Biochemist: Which surface does this nanobody cover on its target, a DUF1653 domain-containing protein from Megasphaera?

The target sequence is: MKHYNEYVDQRGWRYQAISMIGGEPYAICYQKKPGGGWHRMKQLMVRTTLAEAQQDLDEYAANKGWTGID

The starting nanobody is: QLQLQESGPGLVKPSETLSLTCTVSGGSINDDDSFWGWIRQPPGKGLEWIGHIFSGGDTLYNPSLENRVTISVDTSKNQFSLKLSSVTAADTAVYYCARAVPEEPGSRASEVRGQGTLVTVSS

Structural biologist: It covers strands and loops around target Ile18, Met20, Ile21 and Trp38, bordered by Arg40 and Lys42. All structures and changes in binding here come from computation, not measurement. Numbering runs sequentially along each chain, without an antibody scheme.

Biochemist: What does A109T do in CDR3?

Structural biologist: It is predicted to be harmless, and the starting design remains the incumbent. Binder Ala109 already hydrogen-bonds through its backbone to target Ser19. Threonine adds further bonding to that serine without evident benefit.

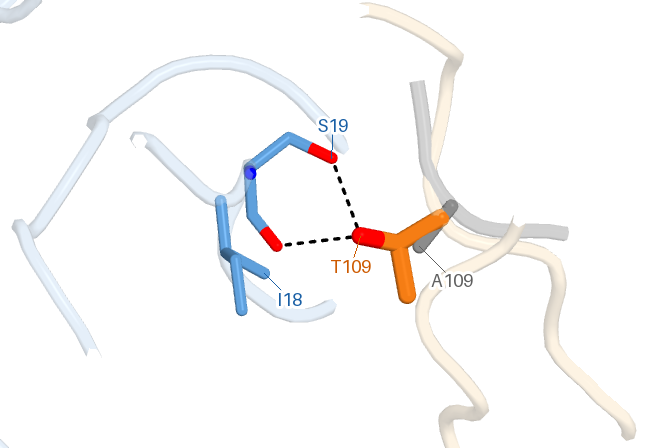
A109T beside target Ile18 and Ser19, with the old side chain gray, the new one orange and target residues blue. The close-ups each come from a single predicted structure, whose polar contacts are dashed; some don't hold up in repeat predictions, and the text doesn't count them.

Biochemist: And D32R, A98H and E104K together?

Structural biologist: Predicted affinity increases, making this the incumbent. In CDR1, Asp32 only grazes the target's glycine-rich loop, whereas Arg32 lies against Gly37 and hydrogen-bonds to the backbones of Gly35 and Trp38. His98 touches target Ile21 less than alanine does, and position 104 stays peripheral. The loop contacts may explain the gain, but no replacement is isolated.

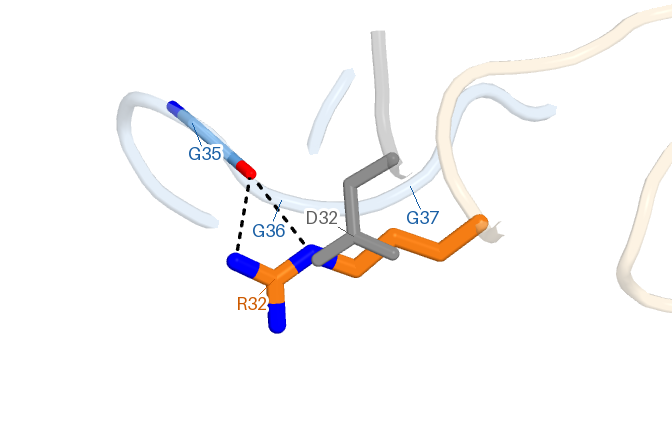
D32R beside target Gly35, Gly36 and Gly37.

Biochemist: What about D33G, H98A and A100G?

Structural biologist: Predicted affinity is essentially unchanged, so none is kept. Ala98 regains contact with target Ile21, while positions 33 and 100 remain marginal. Binder Phe35 trades target Cys29 and Trp38 for Ile21, so gains and losses may cancel.

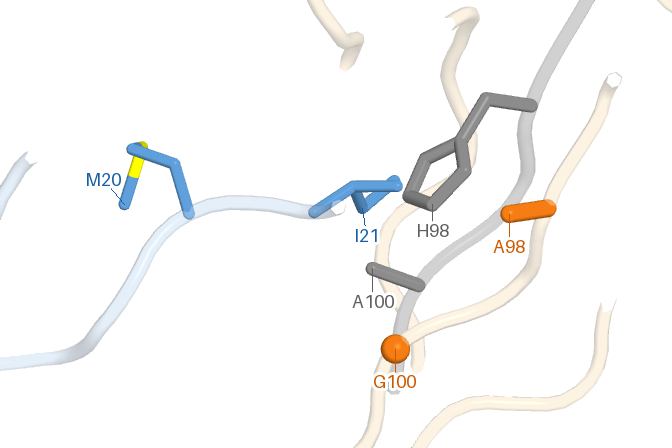
H98A and A100G near target Met20 and Ile21.

Biochemist: How do D33N, L60D and A109S fare?

Structural biologist: They are predicted to diminish binding. The incumbent's Leu60 rests against target Arg40 and Val46, while the other two positions contribute little contact. The variant cannot be placed reliably, but a carboxylate beside nonpolar Val46 could be costly.

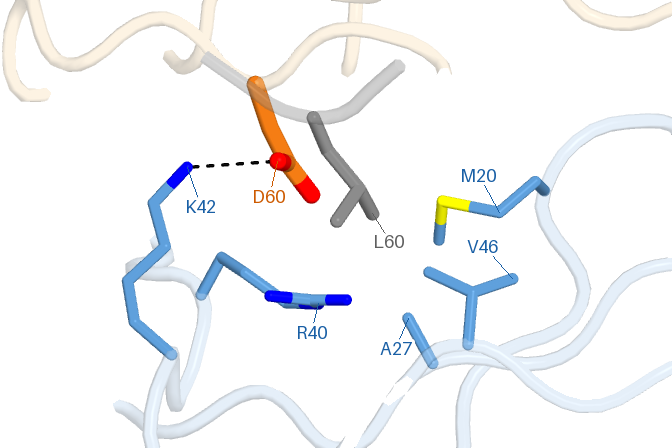
L60D with target Met20, Arg40, Lys42 and Val46.

Biochemist: Take R32L, F54W and P105K.

Structural biologist: That variant is expected to be a weaker binder. Leu32 loses arginine's hydrogen bonds to the target loop, and Lys105 loses proline's contact with target Glu6. Of the target residues around Phe54, namely Cys29, Trp38, His39 and Arg40, tryptophan retains only Trp38, perhaps because its larger ring fits poorly.

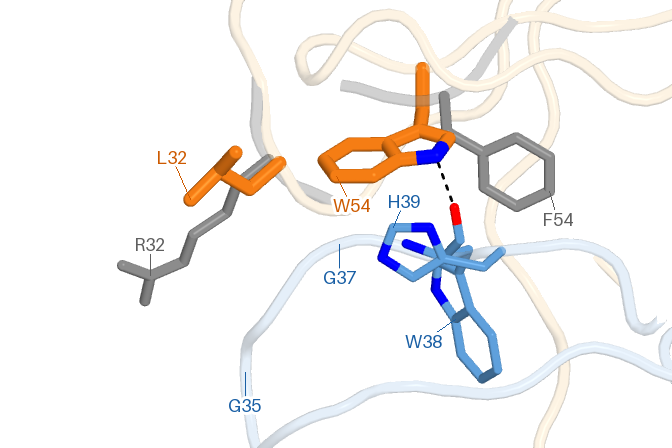
F54W and R32L near target Gly35, Gly37, Trp38 and His39, with the old binder overlaid on the new pose.

Biochemist: And R32Q alone?

Structural biologist: It is computed to be neutral, and Arg32 stays. Glutamine hydrogen-bonds to the backbone of target Gly37 in place of arginine's loop contacts, suggesting that positive charge is dispensable here.

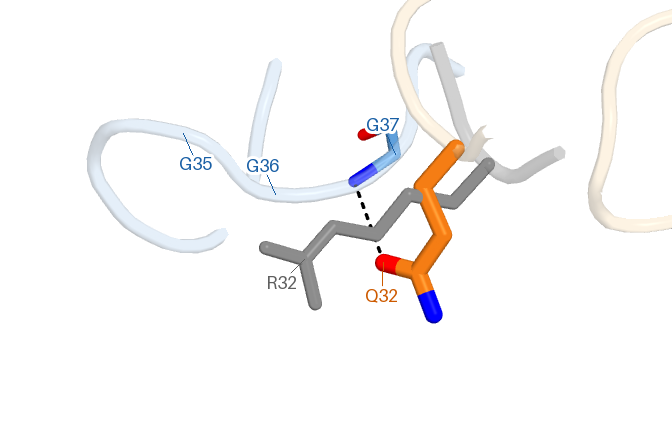
R32Q alongside target Gly35, Gly36 and Gly37.

Biochemist: What happens with D58W in CDR2?

Structural biologist: Predicted affinity decreases. Binder Asp58 sits against target Arg40 and forms a salt bridge with Lys42. The variant's arrangement is uncertain, but bulky, uncharged tryptophan cannot supply that charge pairing.

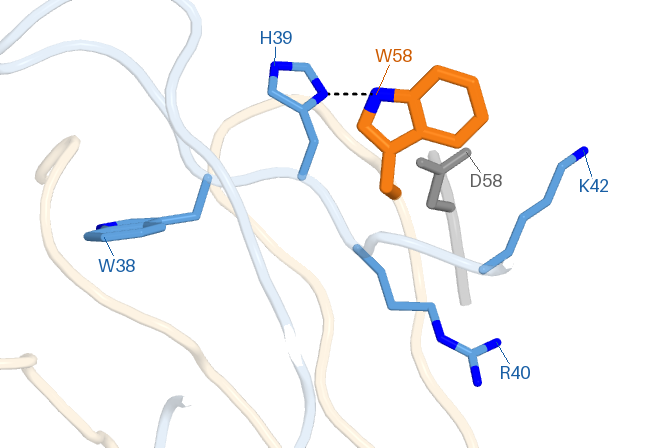
D58W near target Trp38, His39, Arg40 and Lys42.

Biochemist: And L60W?

Structural biologist: It is predicted to be harmful. No dependable model of this complex emerges, though leucine's place against target Arg40 and Val46 may be too small for an indole ring.

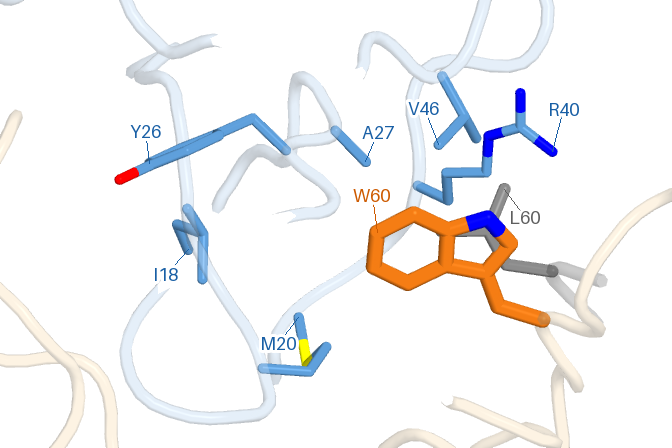
L60W among target Met20, Ala27, Arg40 and Val46.

Biochemist: What of F35V, D58W and E111G?

Structural biologist: Predicted affinity decreases sharply. The incumbent's Phe35 nestles among target Ile18, Met20, Cys29 and Trp38, while Glu111 merely brushes Ile21. Shrinking that ring to valine plausibly compounds the loss of the Asp58 salt bridge, although there is no trustworthy structure to check.

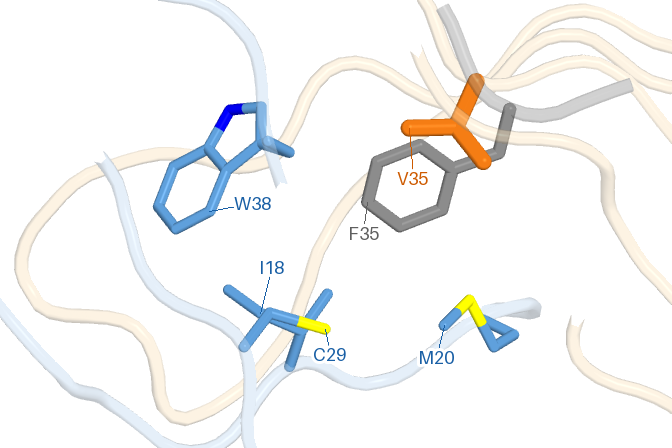
F35V facing target Ile18, Met20, Cys29 and Trp38.

Biochemist: How about F35Y, H52G and K104R?

Structural biologist: The combination is computed to be unfavorable. Tyr35 only skims target Met20, giving up phenylalanine's hydrophobic cluster, and Gly52 loses histidine's contact with the same methionine. Position 104 remains peripheral. New hydrogen bonds from binder Asp58 apparently fail to compensate.

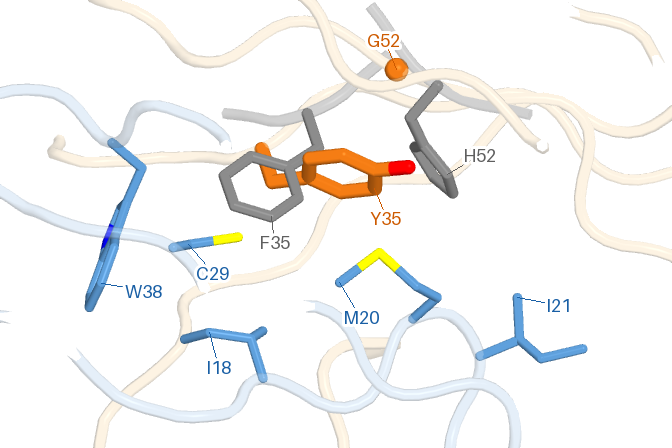
F35Y and H52G with target Ile18, Met20, Cys29 and Trp38.

Biochemist: And F35W, F54V and A109Y?

Structural biologist: Together they are predicted to diminish binding. Both binder phenylalanines that meet target Cys29 and Trp38 change size, while Ala109 has no stable contact to lose. A shape mismatch is plausible, but the binding geometry is unresolved and no single replacement can be blamed.

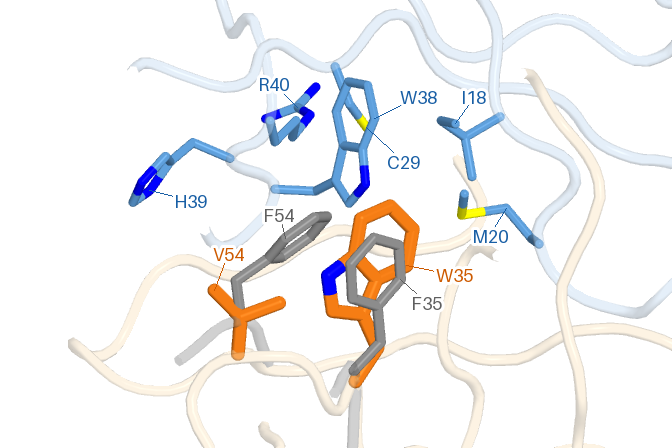
F35W and F54V near target Ile18, Met20, Cys29, Trp38 and Arg40.

Biochemist: What does D58Y do?

Structural biologist: It is expected to give a weaker binder. Its placement is uncertain, but tyrosine, like tryptophan, adds bulk and removes the charge that pairs with target Lys42. Either could matter.

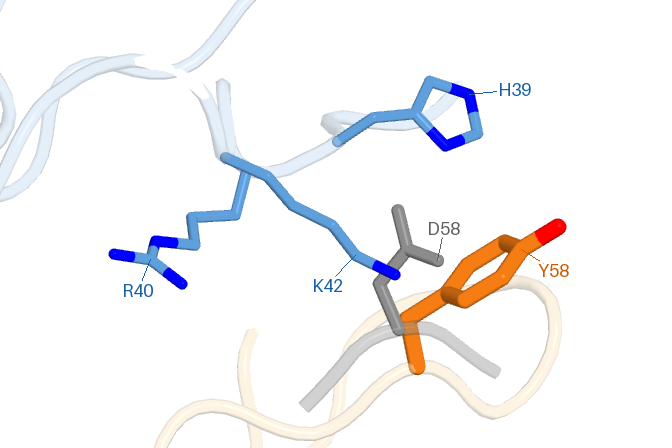
D58Y beside target His39, Arg40 and Lys42.

Biochemist: Consider H52L, S55T and T59S.

Structural biologist: These CDR2 replacements are predicted to be harmful. Leu52 preserves contact with target Met20, and Thr55 meets Gly37 more closely than serine does. However, target Arg40 loses its hydrogen bond to the backbone of binder residue 59 and its packing with Asp58, which may outweigh that gain.

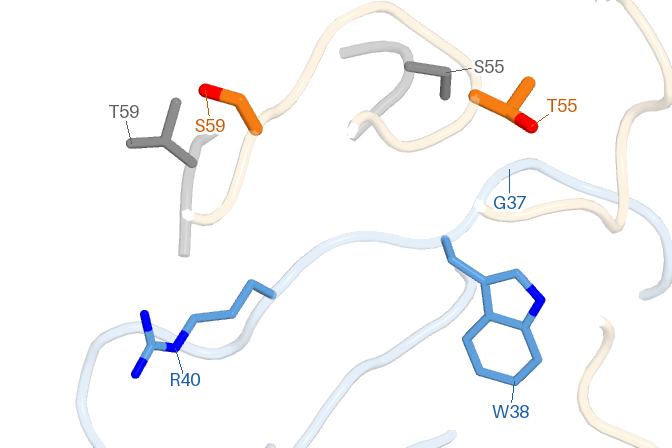
S55T and T59S with target Gly37, Trp38 and Arg40.

Biochemist: And L60Y?

Structural biologist: Predicted affinity decreases. This complex cannot be modelled with confidence, but tyrosine and tryptophan both suggest that large aromatics suit the space by target Arg40 and Val46 less well than leucine.

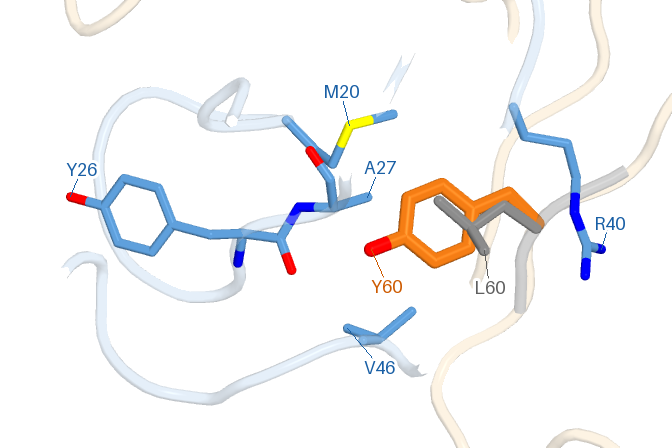
L60Y near target Met20, Arg40 and Val46, with the variant overlaid on the earlier design's pose.

Biochemist: What about R108T?

Structural biologist: It is predicted to be harmless, and is not kept. Neither the incumbent's arginine nor threonine engages the target consistently, which probably explains the indifference.

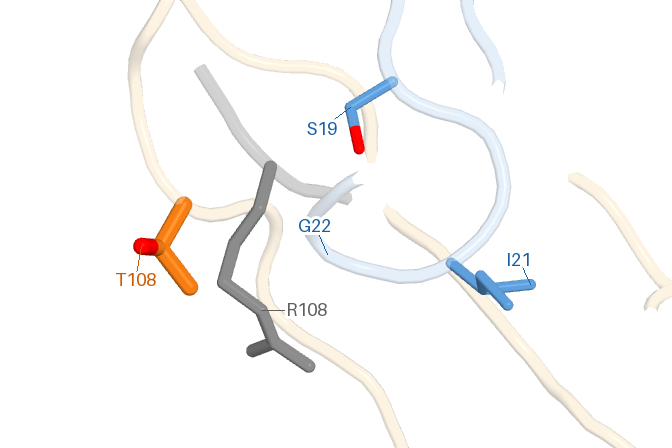
R108T near target Ser19, Ile21 and Gly22.

Biochemist: What does A109T do on the incumbent, which carries D32R, A98H and E104K?

Structural biologist: It is predicted to boost binding greatly, and is carried forward. Binder Ala109 lacks its original hydrogen bond to target Ser19 in this background. Thr109 settles against Ser19 and bonds to its backbone, while binder Ser107 gains contact with target Leu50. Threonine may matter here because it restores an attachment that the starting design already has.

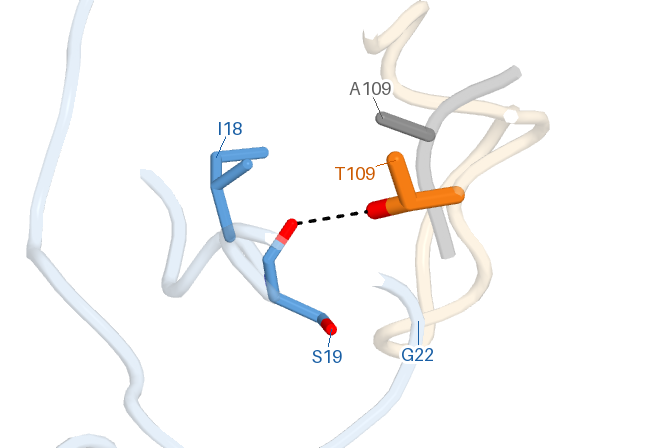
A109T with target Ile18, Ser19 and Gly22.

Biochemist: And D33G alone?

Structural biologist: It is predicted to be helpful, and joins the incumbent. Both aspartate and glycine hardly reach target Trp38, so direct contact does not explain it. Elsewhere, binder Ser55 gains hydrogen bonds to the Trp38 backbone and Phe54 reaches target Met20, while binder Ile39 and Leu60 lose target Ile21 and Arg40, respectively. Glycine's flexibility may let neighboring loops settle, though no benefit appears when it accompanies H98A and A100G.

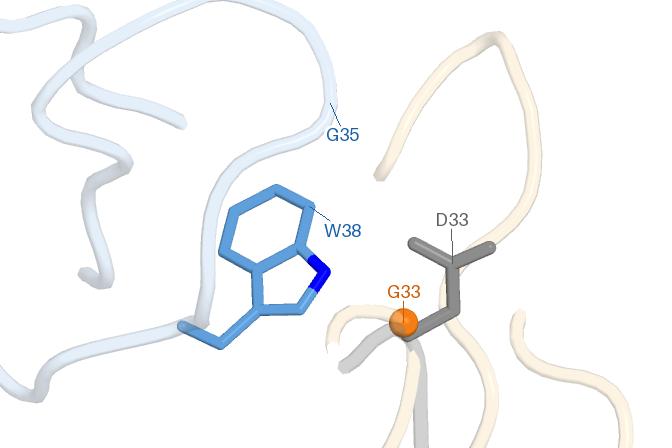
D33G near target Gly35 and Trp38.

Biochemist: Which design comes out best overall?

Structural biologist: The one combining D32R, D33G, A98H, E104K and A109T. It has a confidently modelled interface and is expected to be a much stronger binder than the starting nanobody.

Its sequence is: QLQLQESGPGLVKPSETLSLTCTVSGGSINDRGSFWGWIRQPPGKGLEWIGHIFSGGDTLYNPSLENRVTISVDTSKNQFSLKLSSVTAADTAVYYCHRAVPEKPGSRTSEVRGQGTLVTVSS

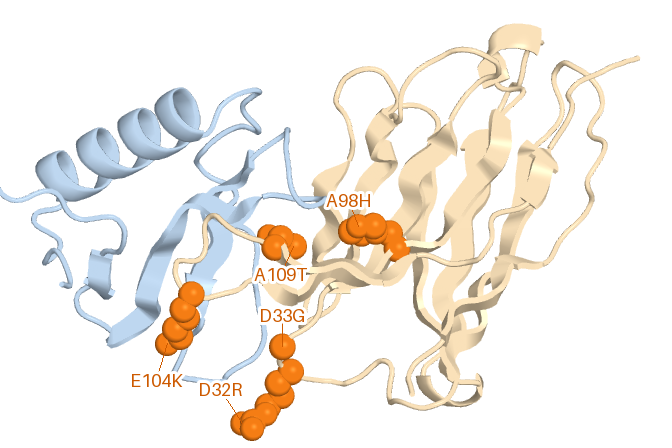
The whole final complex, with the target pale blue, the binder pale orange and side chains that differ from the start as orange spheres.

Biochemist: So what does this target want from a binder?

Structural biologist: The predictions favor a closely fitted hydrophobic center. Binder Phe35, Phe54 and Pro102 gather around target Trp38, while Trp49 and His52 help cover Met20. Support for the phenylalanines is less direct, since they change only in combinations.

Around that center, they favor acidic Asp58 opposite target Lys42, aliphatic Leu60 against Val46, and small, polar Thr109 at Ser19. In CDR1, arginine or glutamine at 32 can hydrogen-bond to the target's glycine-rich loop, and glycine suits 33. The predicted benefits of Thr109 and Gly33 depend on the surrounding sequence.

They argue against large aromatics at binder positions 58 and 60 and, more tentatively, against resizing either phenylalanine or putting a negative charge at 60.